The target was a bacterial pyridoxal phosphate homeostasis protein. Its binding site consisted mostly of loops, with several acidic side chains set among small nonpolar residues and exposed backbone.

Target sequence: MTSENDLNHLEERLVRINALIKMKAQNPVKLVAVTKGFTHEELSLASDLGIRDFGENYAQEILTKDALTKTDISWHFIGQIQSNKIRKVSHLVDTWHSVTSMKIAREINKRNKCAELLLQVSVKGPSNSKGFTVEELPNALSELRRENIDVAGLMTMGVPGDREATRDSFNKLRELANTFELAECSMGMSGDFEIALESGSTMLRIGSAIFGNRRTD

The binder was a helical miniprotein of 93 residues, which started as: GSDWLNRQFRDLLRLRGDRDEFRYQLRNFARAFVRYIDRELRLIEMRGRGDVAAARARLARAYADLYLKFYRALAPEDQDRFFLFVARAFARR

This is the structural model for those sequences.
């Protein structure tokens, strides 16, 4: 049962986020509401307020939450992609943000030729994150284009606790997307989306700044 | 561009004999069609150079032409489904 207080708090957070987008965005921005650690009831509240793009880290969570959802929504996969889980959710996921290898890209495309892929980039290099290195991008993009796979853009994570490193990473991702004529930059989460907006993000992946603190009941 | 959409549509038509799979992939295609156009519109706004209104108008005309091309290539029973899937995808925006 949805309480009026829960709806009001969610609405207030969305108003704040939308105001910051209006003030800081360099371009149109899609808000992806991340439901990891939140319930279907909380997803439903966001949907009542017009949100249609939802992100999840785990295939089983998508399956469970989609089965309870009556609104036509767009699922975004934003967690680590396990090859053995792709088939389970490929019919539900429109956009895959966390594509870290050619193998994963091809496996997704095999199940849904129309899937929208974002390549996850390790901007600081291979030593501290998963994804494509900057040096790997030209060959990867060339091969995927030849295979008619829809690579819409790039994705990266910020550097927790380091605002300047985060800005550097986000600025670099925008630069790479421009170099390769890619439209989408998926960057910015609850702790760094203002920096991401200033850097030209086109997709934000926001959980707690929308839904509040996670419950453990 | 439209080359990718045309290739996906040709691939879709090869599935016509498998009615359940065709309907599933028709839905995926309709959602991709709307997503692709939305992405192109955002690119025009992001670049912000020249006559943005004219560029958006050209894209809208190209979109209408592609929609009609795909619609007309479908059998009547599939045309209604395509229209519905596209309408639903636009409503999500």
């Amino acid at each position: 049962m949805t309480s009026e207080n829960d709806l009001n708090h969610l609405e207030e957070r969305l108003v704040r986020i939308n105001a910051l987008i209006k003030m800081k965005a360099q371009n149109p921005v899609k808000l992806v509401a991340v439901t990891k650690g939140f319930t279907h009831e909380e997803l439903s509240l966001a949907s009542d307020l017009g949100i249609r793009d939802f992100g999840e880290n785990y295939a089983q969570e998508i399956l469970t939450k989609d089965a309870l959802t009556k609104t036509d929504i767009s699922w975004h996969f934003i967690g680590q992609i396990q090859s053995n889980k792709i088939r389970k959710v490929s019919h539900l996921v429109d956009t895959w943000h966390s594509v870290t290898s050619m193998k994963i890209a091809r496996e997704i495309n095999k199940r849904n030729k129309c899937a929208e892929l974002l390549l996850q980039v390790s901007v600081k290099g291979p030593s501290n994150s998963k994804g494509f290195t900057v040096e790997e991008l030209p060959n990867a993009l060339s091969e995927l284009r030849r295979e008619n796979i829809d690579v819409a853009g790039l994705m990266t994570m910020g550097v927790p606790g380091d605002r300047e490193a985060t800005r550097d990473s986000f600025n670099k991702l925008r630069e790479l997307a421009n170099t390769f004529e890619l439209a989408e930059c998926s960057m910015g989460m609850s702790g760094d989306f203002e920096i991401a907006l200033e850097s030209g993000s086109t997709m934000l992946r926001i959980g707690s700044a929308i839904f509040g603190n996670r419950r453990t009941d | 561009g439209s080359d990718w959409l045309n290739r996906q549509f040709r691939d879709l038509l090869r599935l016509r004999g498998d009615r359940d799979e065709f309907r599933y992939q028709l839905r995926n295609f309709a959602r991709a069609f709307v997503r692709y156009i939305d992405r192109e519109l955002r690119l025009i706004e992001m670049r912000g150079r020249g006559d943005v209104a004219a560029a958006r108008a050209r894209l809208a005309r190209a979109y209408a032409d592609l929609y009609l091309k795909f619609y007309r290539a479908l059998a009547p029973e599939d045309q209604d489904r395509f229209f519905l899937f596209v309408a639903r995808a636009f409503a999500r925006r």

The binder's second helix lay along the site, presenting arginines to the target's Asp72, Asp94, Glu116, Asp150 and Glu184. Its first helix met target Cys114 and Asn148, and its fourth reached the loop around target Asp72. All structures, and all gains or losses in binding, were computed rather than measured. Each variant was compared with the parent sequence, meaning the best design up to that point.

## Variant 1: R39I+L43Q

The R39I+L43Q substitutions greatly reduced predicted affinity. In helix 2, binder Arg39 had formed salt bridges with target Glu116 and Asp150, while Leu43 rested against target Ala183. The variant could not be placed reliably on the target. Isoleucine cannot pair with acids and glutamine is more polar than leucine, so either change could have contributed.

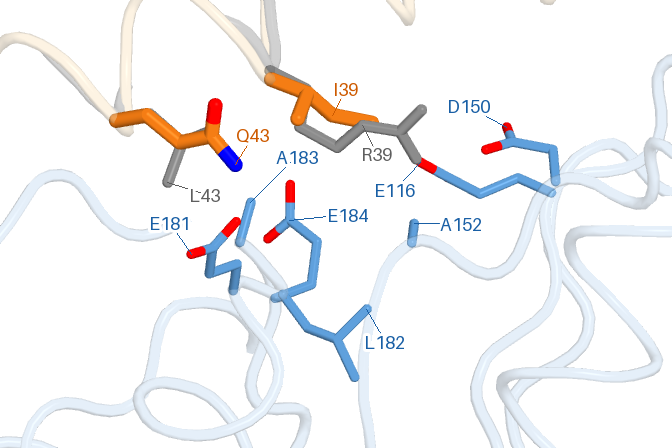
R39I+L43Q laid onto the parent's pose near target Glu116, Asp150 and Ala183, with old side chains gray, new ones orange and target residues blue. Throughout, dashed lines are the polar contacts of just the one model drawn; the discussion ignores those that don't recur across predictions.

## Variant 2: R39Y+R92K

Under R39Y+R92K, the modelled interface became much weaker, and no dependable binding arrangement emerged. Binder Arg92, in helix 4, had touched target Arg52 and Ile73 and paired with Asp72. Lysine kept that positive charge whereas tyrosine removed the one at position 39, making Arg39 the likelier costly loss.

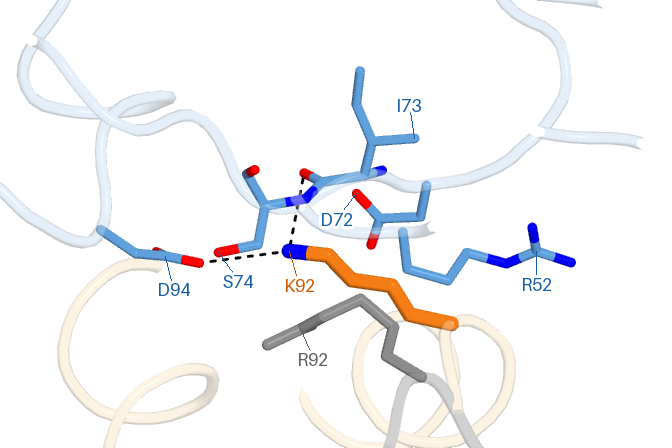
R92K beside target Arg52, Asp72 and Ile73.

## Variant 3: D38S+R42Q

With D38S+R42Q, the binder was predicted to hold the target more loosely. Binder Arg42 had lain against target Pro28 and formed a salt bridge with Glu184, whereas the uncharged glutamine touched Ala183 instead. Position 38 made no lasting contact in either form, which pointed to position 42 as the probable cause.

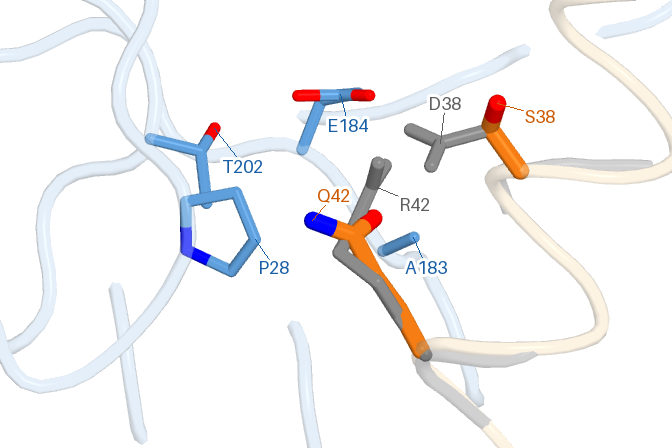
D38S+R42Q near target Pro28, Ala183 and Glu184, with the old binder laid onto the new pose.

## Variant 4: R35K+D38S+R92A

Following R35K+D38S+R92A, the computed complex was far less stable, and its geometry was uncertain. Binder Arg35, in helix 2, had bridged target Asp94 and Glu116 while hydrogen bonding to the Cys114 backbone. Lysine may have been unable to match the multiple bonds of arginine's broad guanidinium group, although Asp38 and Arg92 were lost too.

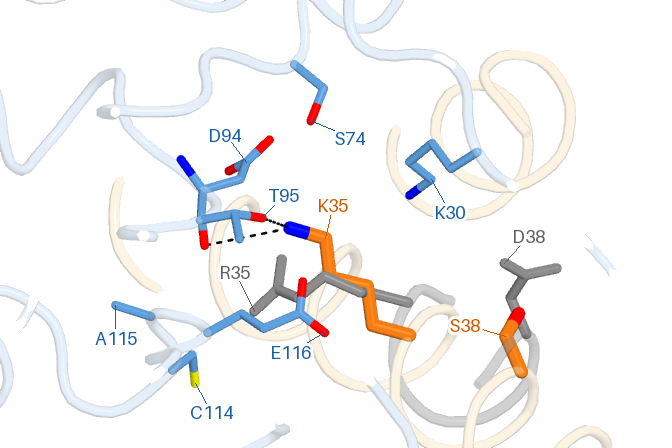
R35K+D38S near target Asp94, Cys114 and Glu116.

## Variant 5: A32R+R88K+R92K

Binding was evaluated for A32R+R88K+R92K, which hurt it badly in the prediction. Binder Ala32 had sat against target Cys114. Arginine there added backbone hydrogen bonds and a salt bridge to target Asp150, but binder Trp4 and Gln8 lost their contacts with Cys114, suggesting that its bulk displaced helix 1. Binder position 88 stayed marginal, and Lys92 traded the salt bridge with target Asp72 for a hydrogen bond to Ser74.

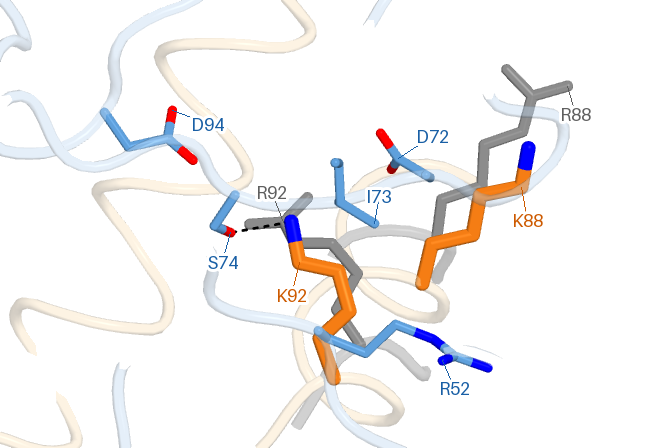
R88K+R92K near target Arg52, Asp72 and Ser74.

## Variant 6: Y36W+E45M

Y36W+E45M did not appreciably move predicted binding. Binder Tyr36 had only grazed target Asp150, and the larger tryptophan found no consistent partner. Position 45, also in helix 2, had none as either glutamate or methionine.

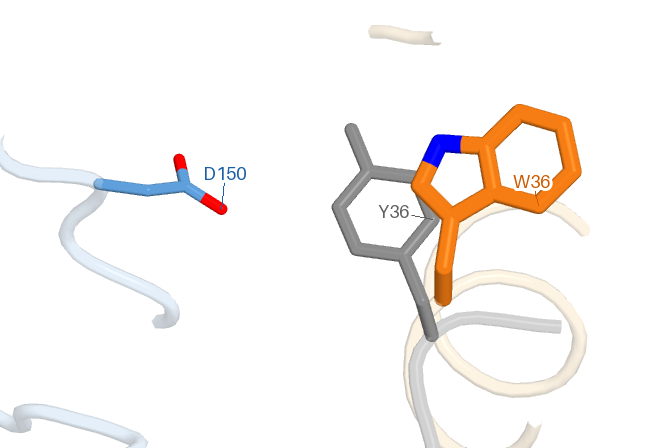
Y36W beside target Asp150.

## Variant 7: G1M+A54R

The G1M+A54R substitutions were about neutral for predicted affinity. Neither the binder's first residue nor position 54 in helix 3 engaged the target before or after, which probably explained why added bulk and charge mattered little.

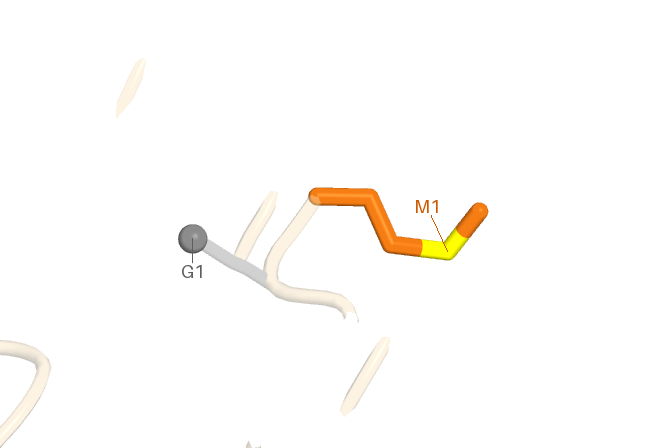
G1M with the old binder laid onto the new pose and no target residue close enough to draw.

## Variant 8: Q8R+R35Y

Under Q8R+R35Y, the interface was predicted to become far weaker, with no trustworthy placement of the binder. Gln8, in helix 1, had touched target Cys114. Tyrosine could not reproduce the salt bridges from binder Arg35 to target Asp94 and Glu116, and an extra arginine at position 8 evidently did not compensate.

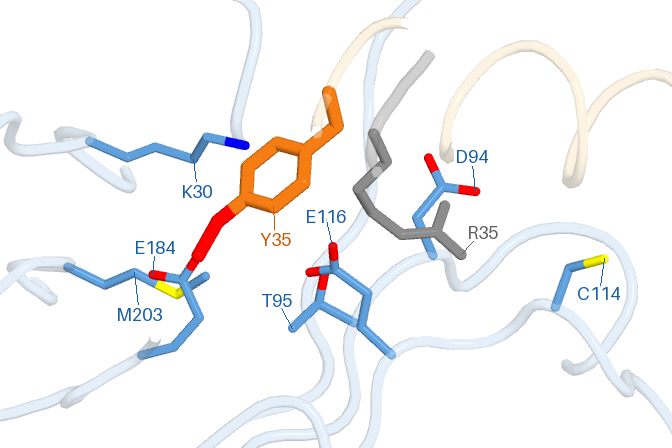
R35Y among target Asp94, Cys114 and Glu116.

## Variant 9: W4D+Y24H+R31Q

With W4D+Y24H+R31Q, modelled binding was much looser and the new contacts could not be assigned. Binder Trp4 had covered target Cys114, Asn148 and Asp150, binder Tyr24 had leaned on target His91, and binder Arg31 had paired with target Asp72 and Asp94. Adding an acid while removing an arginine plausibly suited this acidic surface poorly.

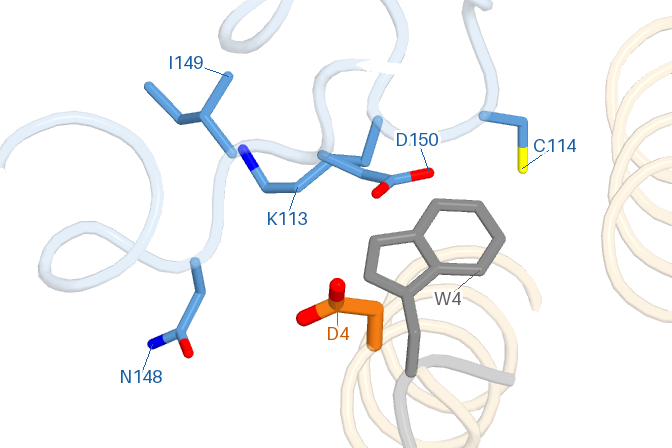
W4D near target Cys114, Asn148 and Asp150.

## Variant 10: R42H+R88A

Following R42H+R88A, the predicted complex was about equally stable. Binder His42 gave up the salt bridge to target Glu184 and only brushed Pro28, while binder position 88 stayed at the fringe of target Asp72. That bridge thus appeared dispensable here, so its loss alone was an incomplete explanation for variant 3.

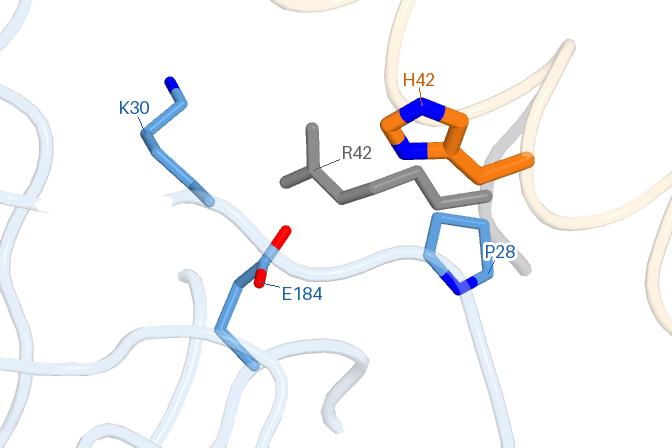
R42H near target Pro28, Lys30 and Glu184.

## Variant 11: Q25T+Y36F

Binding was evaluated for Q25T+Y36F, which helped it in the prediction. Binder Phe36 settled against target Asp150, which tyrosine had scarcely reached, and binder Arg35 gained a salt bridge to the same acid. Thr25 lost glutamine's faint contact with target Arg111. Removing the tyrosine hydroxyl may have allowed a closer fit, but neither change was tested alone. Both were carried forward in the new parent sequence.

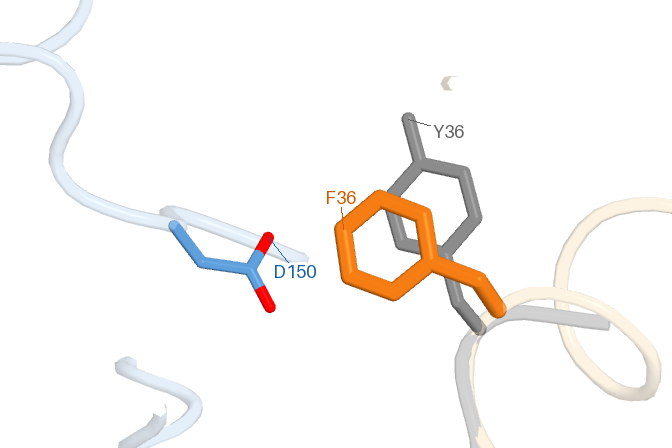
Y36F beside target Asp150.

## Variant 12: W4Y+L43I

W4Y+L43I impaired predicted binding. Binder Tyr4 still touched target Asp150 but lost tryptophan's contacts with Cys114 and Asn148, hydrogen bonding to the Lys113 backbone instead. Binder Ile43 no longer reached target Ala183, perhaps because it branches closer to the backbone. The salt bridges from binder Arg35 to target Asp150 and from binder Arg39 to target Glu116 also disappeared.

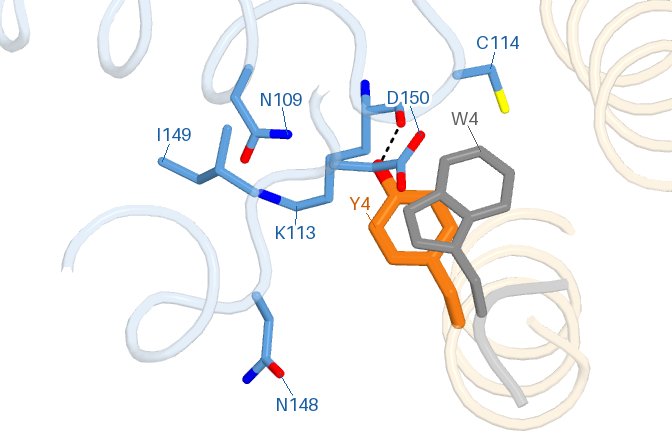
W4Y near target Lys113, Cys114, Asn148 and Asp150.

## Variant 13: W4F+Y24R+A55D

The W4F+Y24R+A55D substitutions left predicted affinity about the same. Binder Phe4 stayed against target Asn148 and Asp150 without tryptophan's hydrogen bond, suggesting that a smaller ring could serve. Binder Arg24 retained the contact with target His91, and position 55 remained out of contact.

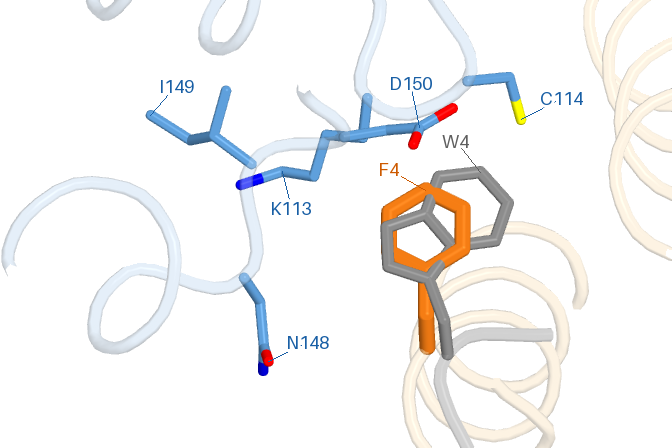
W4F near target Cys114, Asn148 and Asp150.

## Variant 14: R7H+R27L

Under R7H+R27L, the modelled interface became neither stronger nor weaker. Binder His7 still touched target Asn148 but no longer hydrogen bonded to it, and Leu27 lost arginine's bond to the target's His91 backbone. New hydrogen bonds from binder Gln8, Tyr24 and Asn28 may have offset these losses.

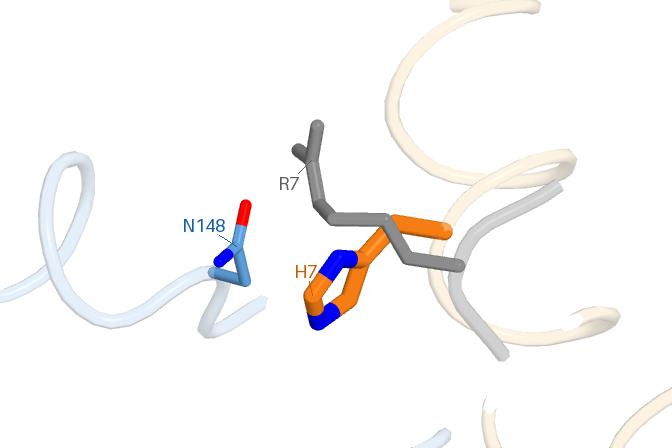
R7H beside target Asn148.

## Variant 15: R31A+R35L

With R31A+R35L, the binder was expected to hold the target far more loosely, and no reliable complex was found. Together, the two arginines had paired with target Asp72, Asp94, Glu116 and Asp150. Alanine and leucine offered neither charge nor side-chain hydrogen bonds, probably leaving much of this acidic patch unmatched.

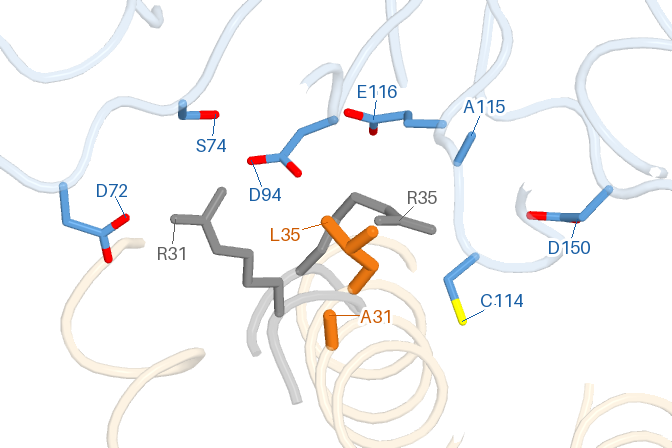
R31A+R35L facing target Asp72, Asp94, Glu116 and Asp150.

## Variant 16: I37T+F85L+R88A

Following I37T+F85L+R88A, the computed complex was more stable, and this variant became the parent sequence. Binder positions 37 and 85 made no sustained target contact before or after, and Ala88 largely gave up arginine's contact with target Asp72. Elsewhere, binder Arg35 switched a salt bridge from target Asp150 to Asp94, binder Arg39 reached target Glu184, and binder Phe36 eased away from target Asp150. The contacts did not clearly explain the gain, though the helices may have settled differently.

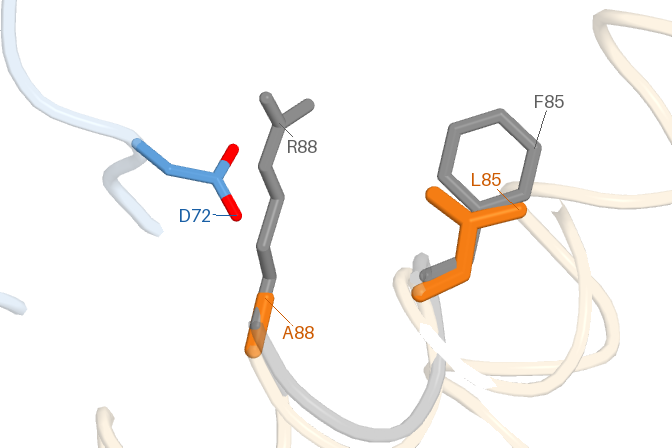
F85L+R88A with target Asp72.

## Variant 17: F36Y+R92E

Binding was evaluated for F36Y+R92E, which neither helped nor hurt in the prediction. Either ring at binder position 36 only skimmed target Asp150. Binder Glu92 lost the salt bridge to target Asp72 but stayed against Arg52. Tolerance of this charge reversal suggested that position 92 had not driven the earlier large losses.

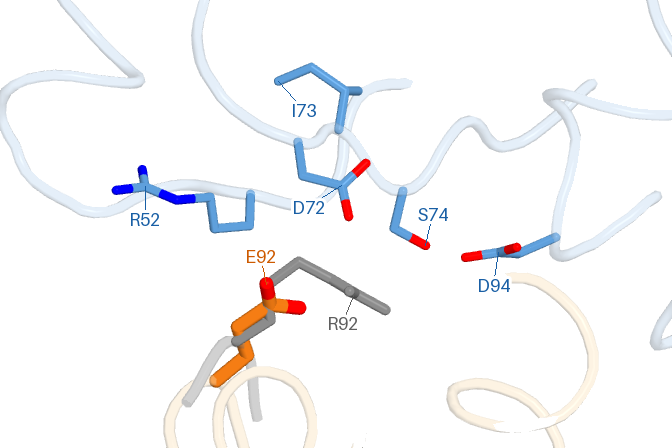
R92E near target Arg52, Asp72 and Ile73.

## Variant 18: R35H+R42N+R47K

R35H+R42N+R47K severely impaired predicted binding. Binder His35, shorter than arginine and mostly uncharged, merely touched target Asp94, losing the salt bridges and the bond to the Cys114 backbone. Binder Asn42 lost the pairing with target Glu184, while Lys47 preserved the one with target Glu181. Position 35 was the likeliest main cause.

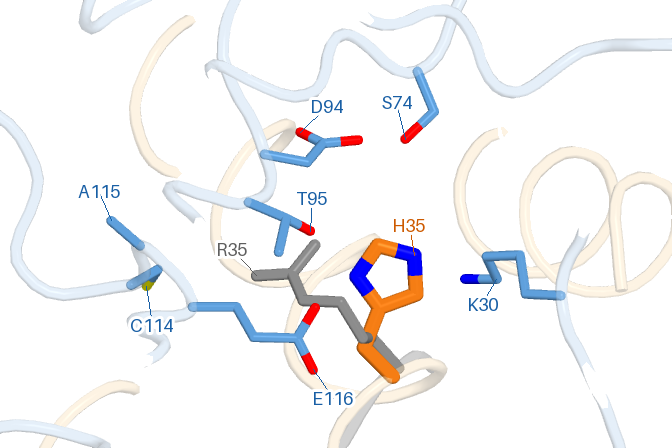
R35H among target Asp94, Cys114 and Glu116.

## The resulting design

The best design overall was variant 16, which carried Q25T+Y36F+I37T+F85L+R88A relative to the start. It was predicted to bind far better than the starting design, with a confidently modelled interface.

Final sequence: GSDWLNRQFRDLLRLRGDRDEFRYTLRNFARAFVRFTDRELRLIEMRGRGDVAAARARLARAYADLYLKFYRALAPEDQDRFFLLVAAAFARR

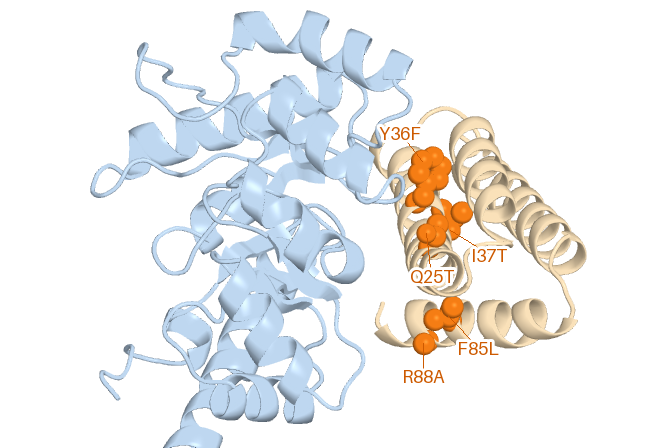
The whole final complex, with the target pale blue, the binder pale orange and side chains that differ from the start as orange spheres.

## What the target wanted from a binder

The predictions favored arginines at binder positions 31, 35 and 39, along one face of helix 2. In the final design these paired, respectively, with target Asp72 and Asp94, Asp94 and Glu116, and Glu116 and Asp150. Every variant that replaced one fared far worse, even with lysine at 35, although each also carried other changes.

Around target Cys114, Asn148 and Asp150, the predictions favored tryptophan or phenylalanine at binder position 4 and a small alanine at 32. Near target Ala183, they favored leucine at binder position 43. Aspartate or tyrosine at 4, arginine at 32, and glutamine or isoleucine at 43 appeared only in variants with weaker predicted binding, making them tentative choices to avoid.

Binder positions 7, 24, 27, 88 and 92 tolerated at least one replacement, and 42 accepted histidine, though variants with glutamine or asparagine there lost ground. Phenylalanine at 36 accompanied one gain, but tyrosine later served about as well. Both predicted gains came from changes at or beyond the edge of the interface that left the central arginines in place.